# A nanobody against a YtkA-like domain, edit by edit

A methionine in a loop, with its flexible, sulfur-containing side chain, was the landmark of this site on the target, a YtkA-like domain-containing protein from Staphylococcaceae. The binder was a nanobody (VHH). Every structure and binding effect described here was computed, so each is a plausible estimate and none is a measurement.

Target sequence: MGIIAGCSNEEEPAEMNHDHASEDEVRSLEVDLEVPETAASGETVEFTAHVHSNGEDVPDADSVMFEVLQGEESLEKIEAEHDENGNYTIEHAFDEAGTYTVISHVDAFQLHTMPQKDITVE

Starting nanobody: QVQLVESGGGMVQPGGSLRLSCAASGFTIRFYHLSWVRRAPGKGPEWVSTIWYDGSRKNYADSVKGRFTISRDNAKNTLYLQMNSLKPEDTALYYCAAGQNPYTFEHWGQGTQVTVSS

Backbone model:
Amino acid sequence: MGIIAGCSNEEEPAEMNHDHASEDEVRSLEVDLEVPETAASGETVEFTAHVHSNGEDVPDADSVMFEVLQGEESLEKIEAEHDENGNYTIEHAFDEAGTYTVISHVDAFQLHTMPQKDITVE
Amino acid sequence: QVQLVESGGGMVQPGGSLRLSCAASGFTIRFYHLSWVRRAPGKGPEWVSTIWYDGSRKNYADSVKGRFTISRDNAKNTLYLQMNSLKPEDTALYYCAAGQNPYTFEHWGQGTQVTVSS
Repeated sequence: MGIIAGCSNEEEPAEMNHDHASEDEVRSLEVDLEVPETAASGETVEFTAHVHSNGEDVPDADSVMFEVLQGEESLEKIEAEHDENGNYTIEHAFDEAGTYTVISHVDAFQLHTMPQKDITVE
Repeated sequence: QVQLVESGGGMVQPGGSLRLSCAASGFTIRFYHLSWVRRAPGKGPEWVSTIWYDGSRKNYADSVKGRFTISRDNAKNTLYLQMNSLKPEDTALYYCAAGQNPYTFEHWGQGTQVTVSS
């Protein structure tokens, strides 16, 4: 019983042509966000985004911006510069007690990723 | 428990219109890029459209450009797809998807069926 495989598809490369990475692997953008779980009002803390891709540090991301929110309200947006080893760090102090969300917005390789963590300020 | 639920599919004649919705629960969509992906009978998944987390960029597959409009309402935690000038080729199961990168999909809905035929 023979099966003839008719290949009449004009495969549409354009529908998957948004990638800029090698065909062997999809380009990744990964961020490990470090935010303290708690802080005192007025205490200076650090937010760090470790940016890496396919196992390598990314010292030249197009942008790294930390956004601070309370509930749905965006309170601040702070650009960060590369420190070392793919780490982007800022210092921040919260004047008022409350629970805040910190998001690191990272643009690189025409991708955008935005991990988040909460911090409780007392 | 993260959930995406599509609705608004149905049967429509060629040239007709439908509006799909995707309601999210268990997470806020405001921190995700959102996409529509469709799967026609006997075919693999085909990316349709993506809207960035803040709505600043919208991208469409060439096959739907000018006919489909993606939008989001973060306050209602809902994604939309307005589908105009529908063709039989648009017949598919339509999924919404959410991801932290614009073309990666970490959460998926169950799909809503769109059938375009006379």

Numbering is sequential along each chain and follows no antibody scheme. At the start, the methionine, target Met114, touched the binder's His33 in CDR1, Tyr53 in CDR2 and Gln100 in CDR3. Nearby, target His112 met the binder's His33, Trp52 and Tyr53. Each mutant was made from the best design so far, the incumbent, and compared with it.

## Y53Q

The CDR2 edit Y53Q was predicted to be harmful. Tyr53 had rested against target His105, His112 and Met114, whereas the glutamine mutant could not be placed reliably. Losing an aromatic ring suited to histidine and methionine neighbours is a plausible cause, though there were no dependable new contacts to check this against. The starting design stayed.

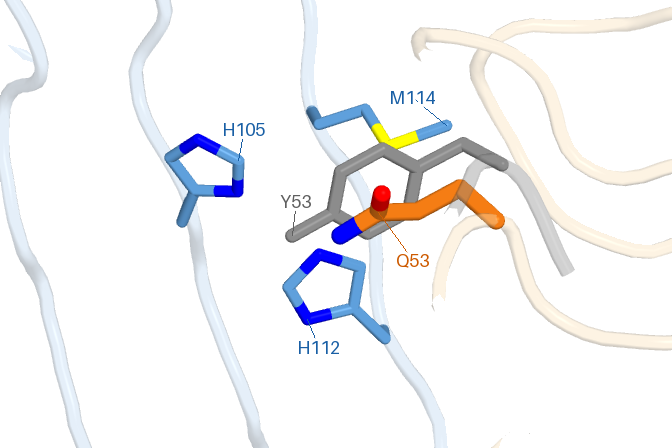
Y53Q is shown with the old side chain in gray, the new one in orange, and target His105, His112 and Met114 in blue. Dashes in these pictures mark polar contacts in a single prediction; the text follows the consensus of the predictions, so the two can differ.

## F31L

With F31L in CDR1, predicted binding improved. Leucine lay against target Leu69 and Ile103, the same strand residues that phenylalanine had touched, and the binder shifted position. A smaller, branched side chain may have fitted this aliphatic patch more comfortably, although the contacts alone did not explain the gain. This mutant became the incumbent.

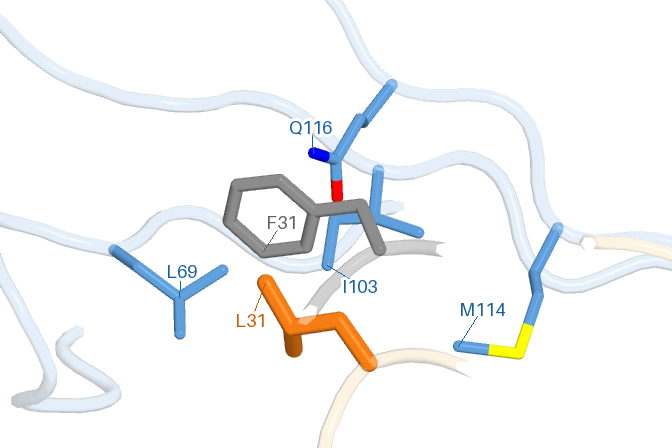
F31L is shown with target Leu69, Ile103, Met114 and Gln116.

## T28F

T28F, also in CDR1, was expected to enhance affinity greatly. Threonine had made no lasting contact, but phenylalanine reached the target loop at Gly71 and Glu72. Glycine leaves its backbone exposed, which may have given the ring a surface to lie on. As the binder resettled, its Leu31 reached target Gln116 and its Tyr103 formed a hydrogen bond to the backbone of target Leu29. The edit was carried forward with F31L.

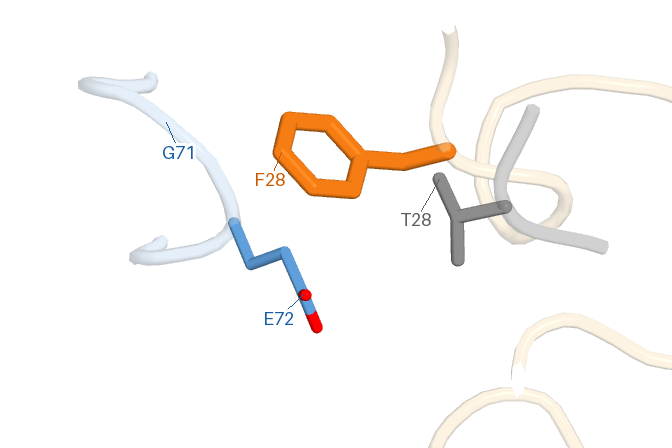
T28F is shown beside target Gly71 and Glu72.

## W52Y

The CDR2 edit W52Y was predicted to be neutral. Tryptophan had spread across target Gln110, Leu111 and His112, while tyrosine, in a shifted pose, touched only His112. An aromatic ring against that histidine may have supplied most of what the position offered. The incumbent kept Trp52.

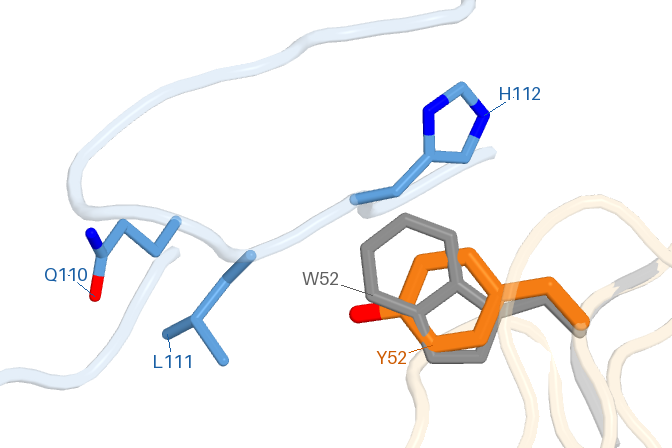
W52Y is shown with target Gln110, Leu111 and His112.

## F28R and Q100Y

Combining F28R in CDR1 with Q100Y in CDR3 sharply reduced predicted binding. Arg28 formed a salt bridge with target Glu72 but gave up the contact with Gly71. Tyr100 preserved the backbone hydrogen bond to target Met114 and the contacts with Met114 and Pro115, and also reached Gln116. The binder moved, and its Tyr103 left target Ser28. The new contacts apparently did not make up for the altered fit, but the loss could not be assigned to either edit alone. Neither was kept.

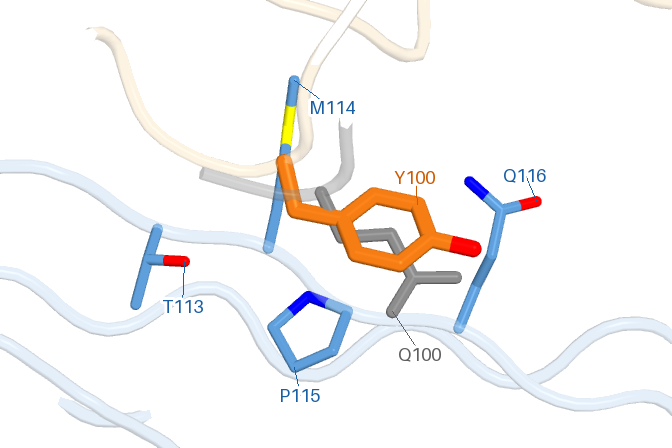
Q100Y is shown with target Thr113, Met114, Pro115 and Gln116.

## T104N

Predicted binding was essentially unchanged by T104N in CDR3. Threonine had touched Ile3, near the target's N terminus. After a shift in pose, the more polar asparagine had no consistent partner, which suggests that this contact contributed little. Thr104 remained in the incumbent.

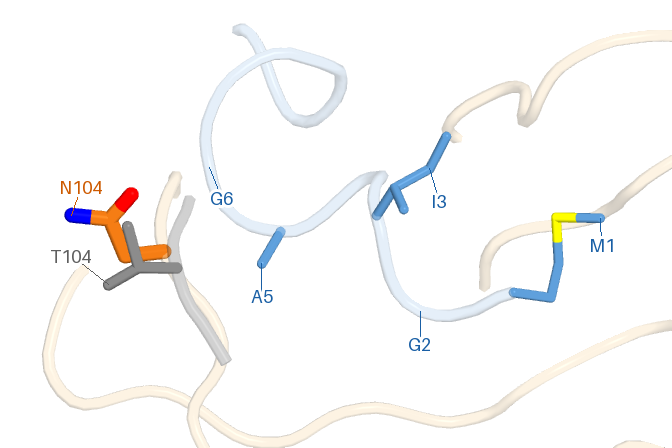
T104N is shown with target Met1, Gly2, Ile3, Ala5 and Gly6.

## Q100R

Q100R in CDR3 was predicted to be strongly deleterious. Arginine kept glutamine's backbone hydrogen bond and packing with target Met114, but lost Pro115. In the shifted complex, binder Asn101 traded packing against target Thr113 for a hydrogen bond, and binder Tyr103 lost both its contact with target Ser28 and its bond to the Leu29 backbone. The longer, charged side chain probably disturbed the seating of CDR3 as a whole. Gln100 stayed.

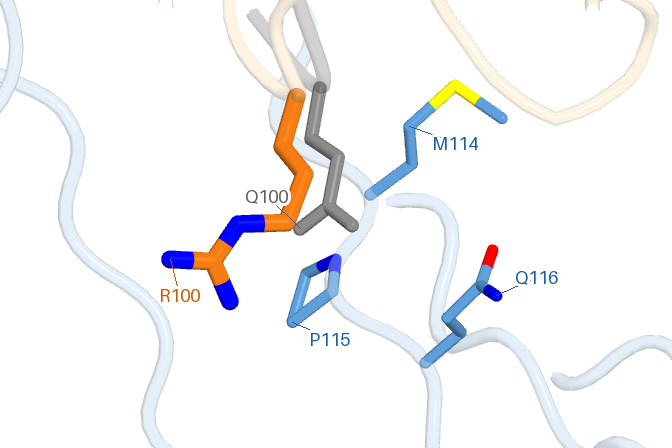
Q100R is shown beside target Met114, Pro115 and Gln116.

## Y32P

The CDR1 edit Y32P was expected to reduce affinity severely. Tyr32 had only grazed target Met114 and Gln116, and proline still grazed Met114, so the larger changes lay elsewhere. Binder Phe28 came away from target Gly71 and Glu72, and binder Leu31 left Ile103, while binder Ile29 moved onto target Leu69, Gly71 and Thr101. Proline restricts the backbone and lacks an amide hydrogen, so it probably reshaped the loop that presented these neighbours. The edit was dropped.

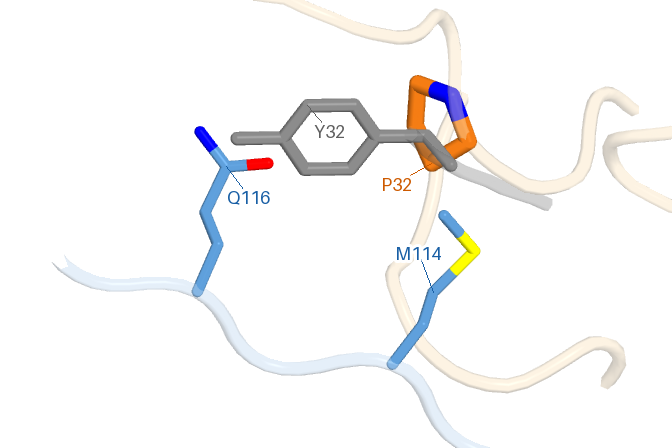
Y32P is shown with target Met114 and Gln116.

## F28Q

F28Q in CDR1 reduced predicted binding. Glutamine still touched target Glu72, but replaced the ring's packing against Gly71 with a hydrogen bond to that residue's backbone. Binder Leu31 also lost target Gln116. Covering this loop with a flat, nonpolar face seemed to be worth more than a polar bond, which must compete with water. That reading also fits the original threonine and the arginine double mutant. Phe28 was retained.

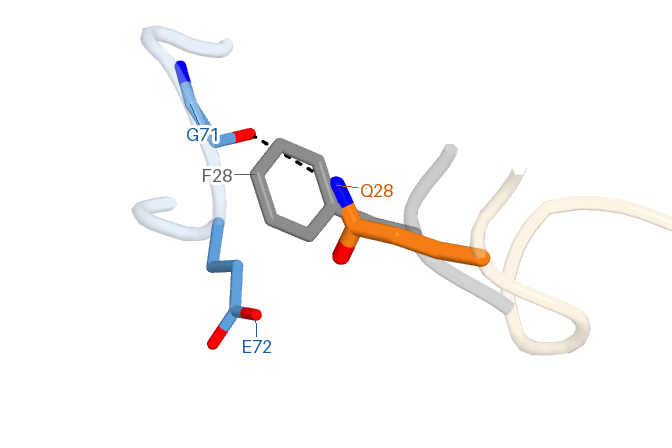
F28Q is shown beside target Gly71 and Glu72.

## H33D

H33D in CDR1 was predicted to be harmless. Histidine had leaned on target His112 and hydrogen-bonded to its backbone, and aspartate likewise touched and hydrogen-bonded to that residue. The pose changed, bringing binder Trp52 to target Asp107, binder Pro102 to Thr113, and binder Gln100 into a hydrogen bond with Gln116. In exchange, binder Leu31 lost target Ile103 and Gln116, and binder Arg57 lost its bond to the Gln110 backbone. Gains and losses may have cancelled, and the incumbent stood.

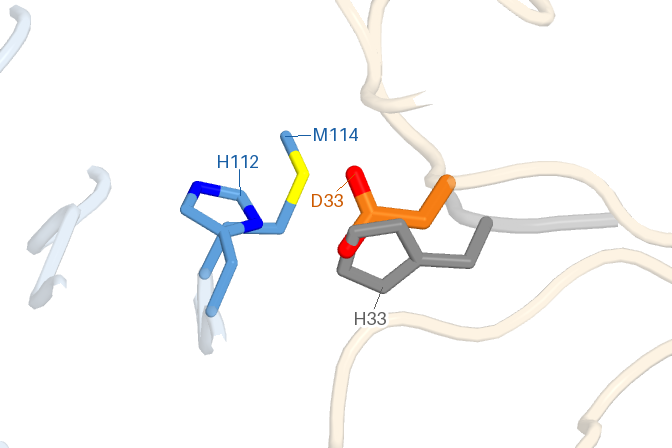
H33D is shown with target His112 and Met114.

## R30G

Removing a CDR1 side chain with R30G left predicted binding about the same. In the incumbent, Arg30 had formed a salt bridge with target Glu67, whereas glycine merely brushed Met114. The accompanying shift took binder Phe28 off target Gly71 and binder Tyr103 off target Ser28. Surface salt bridges often add little net stability, but the contacts did not explain why all these losses were tolerated. Arg30 was kept.

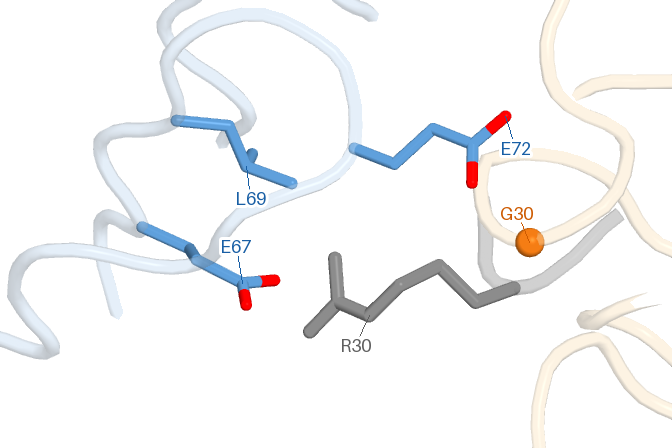
R30G is shown with target Glu67, Leu69 and Glu72.

## L31M and N101S

Together, L31M in CDR1 and N101S in CDR3 were predicted to be beneficial. In an adjusted pose, methionine kept leucine's contacts with target Ile103 and Gln116 and extended to Thr101. Serine formed a hydrogen bond with target Thr113, where asparagine had simply packed. Either the longer reach or the new bond could have helped, and this mutant alone could not distinguish them. Both edits entered the incumbent.

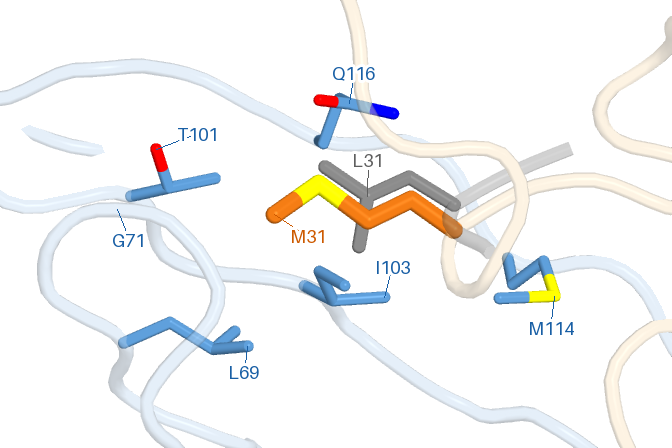
L31M is shown with target Leu69, Gly71, Thr101, Ile103, Met114 and Gln116.

## H33F

H33F in CDR1 was predicted to be very harmful. Phenylalanine lay against target His112 and Met114 as histidine had, but could not hydrogen-bond to the His112 backbone. The binder shifted, its Trp52 left target Leu111, and its Ser101 lost the bond to Thr113. Since aspartate had been tolerated in an earlier incumbent, hydrogen bonding to His112 appeared to matter more here than having a ring. His33 stayed.

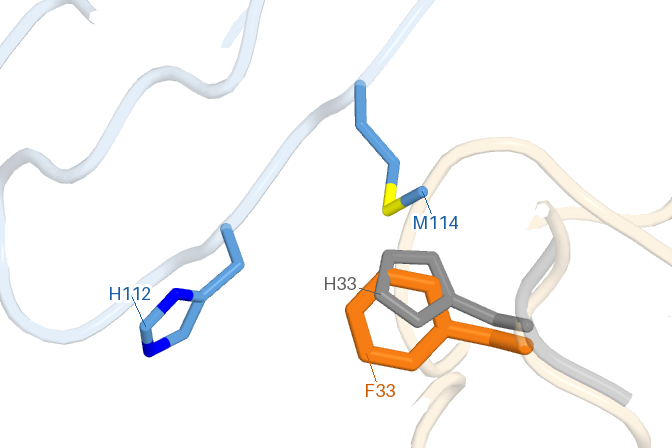
H33F is shown beside target His112 and Met114.

## Y53N

Predicted binding was greatly reduced by Y53N in CDR2. Asparagine still touched target Met114 but no longer reached His105 or His112. With the change in pose, binder Phe105 also lost target Ile4. A short amide presumably could not span the surface that the tyrosine ring had covered, so the incumbent was unchanged.

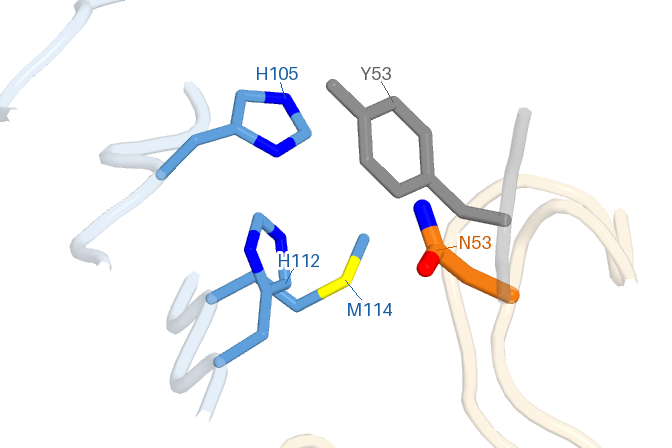
Y53N is shown with target His105, His112 and Met114.

## S101N

S101N, which restored the original CDR3 residue, was predicted to be neutral. The pose shifted, and the hydrogen bond to target Thr113 reverted to a packing contact. Because Met31 was still present, this mutant separated the earlier pair of edits and suggested that L31M had supplied most of their benefit. Ser101 remained in the incumbent.

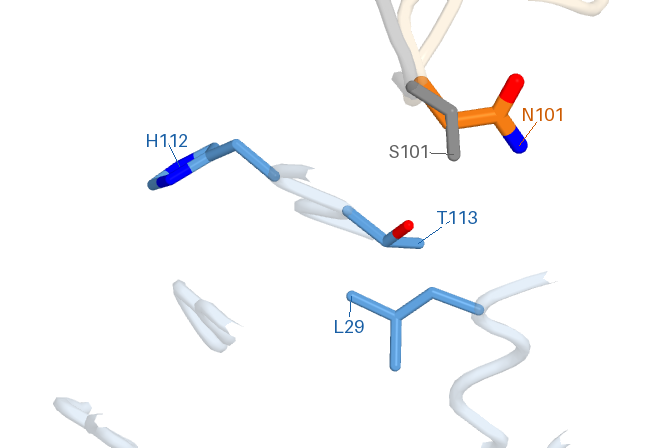
S101N is shown with target Leu29, His112 and Thr113.

## Y53E

The CDR2 edit Y53E was expected to reduce affinity substantially. In a shifted pose, glutamate retained target Met114 but lost His105 and His112. An acid might seem a natural partner for histidines, but they are often uncharged near neutral pH, and no salt bridge appeared. Together with glutamine and asparagine, this result pointed to a need for tyrosine's broad aromatic surface. Tyr53 was kept.

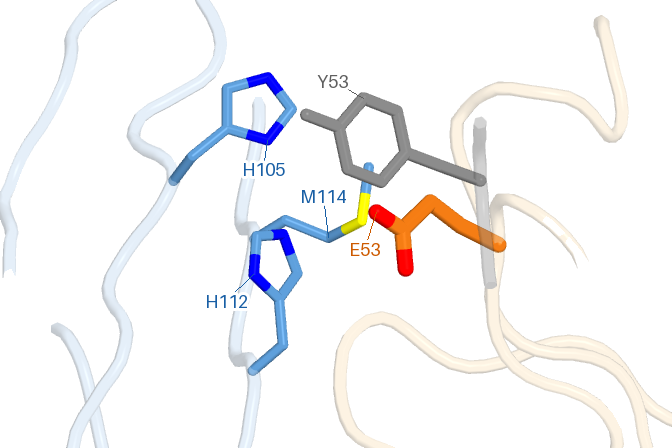
Y53E is shown beside target His105, His112 and Met114.

## The final design: T28F, F31M and N101S

The best design overall was the incumbent established by L31M and N101S. It differed from the start by T28F, F31M (by way of leucine) and N101S. Its predicted binding was greatly improved over the starting nanobody, and its interface was modelled with confidence.

Final nanobody: QVQLVESGGGMVQPGGSLRLSCAASGFFIRMYHLSWVRRAPGKGPEWVSTIWYDGSRKNYADSVKGRFTISRDNAKNTLYLQMNSLKPEDTALYYCAAGQSPYTFEHWGQGTQVTVSS

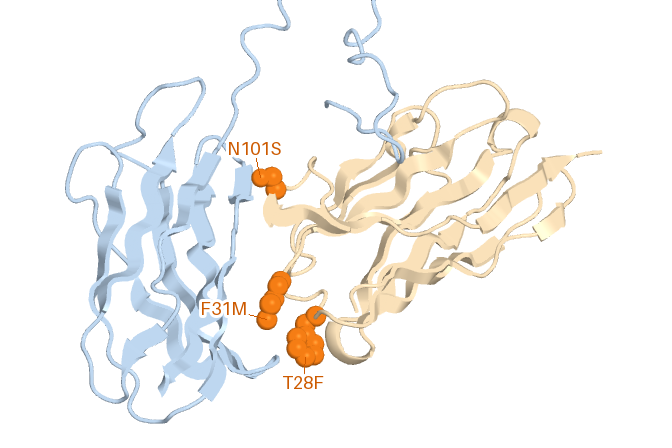
The whole final complex is shown with the target in pale blue, the binder in pale orange, and the side chains changed by T28F, F31M and N101S as orange spheres.

## What this target wants from a binder

The predictions favored a binder centred on target His112 and Met114. At binder position 53, they preferred tyrosine spanning those residues and His105. At position 33, they favored a side chain able to hydrogen-bond to His112, either histidine or aspartate. Binder Gln100 suited target Met114 and Pro115, while position 52 accepted tryptophan or tyrosine.

The predicted gains came mainly from nonpolar packing in CDR1. Phenylalanine at binder position 28 covered target Gly71 and Glu72, and a flexible methionine at 31 reached target Thr101, Ile103 and Gln116. Binder positions 30, 101 and 104 tolerated the substitutions tried. Binder Pro45, Phe105 and Trp108 met the target's N-terminal segment around Ile4, but their importance was untested.

The predictions argued against amides or an acid at binder position 53, a purely nonpolar ring at 33, proline at 32, arginine at 100 and glutamine at 28. More broadly, they favored preserving aromatic packing and loop shape, since a new hydrogen bond or salt bridge did not by itself signal better predicted binding.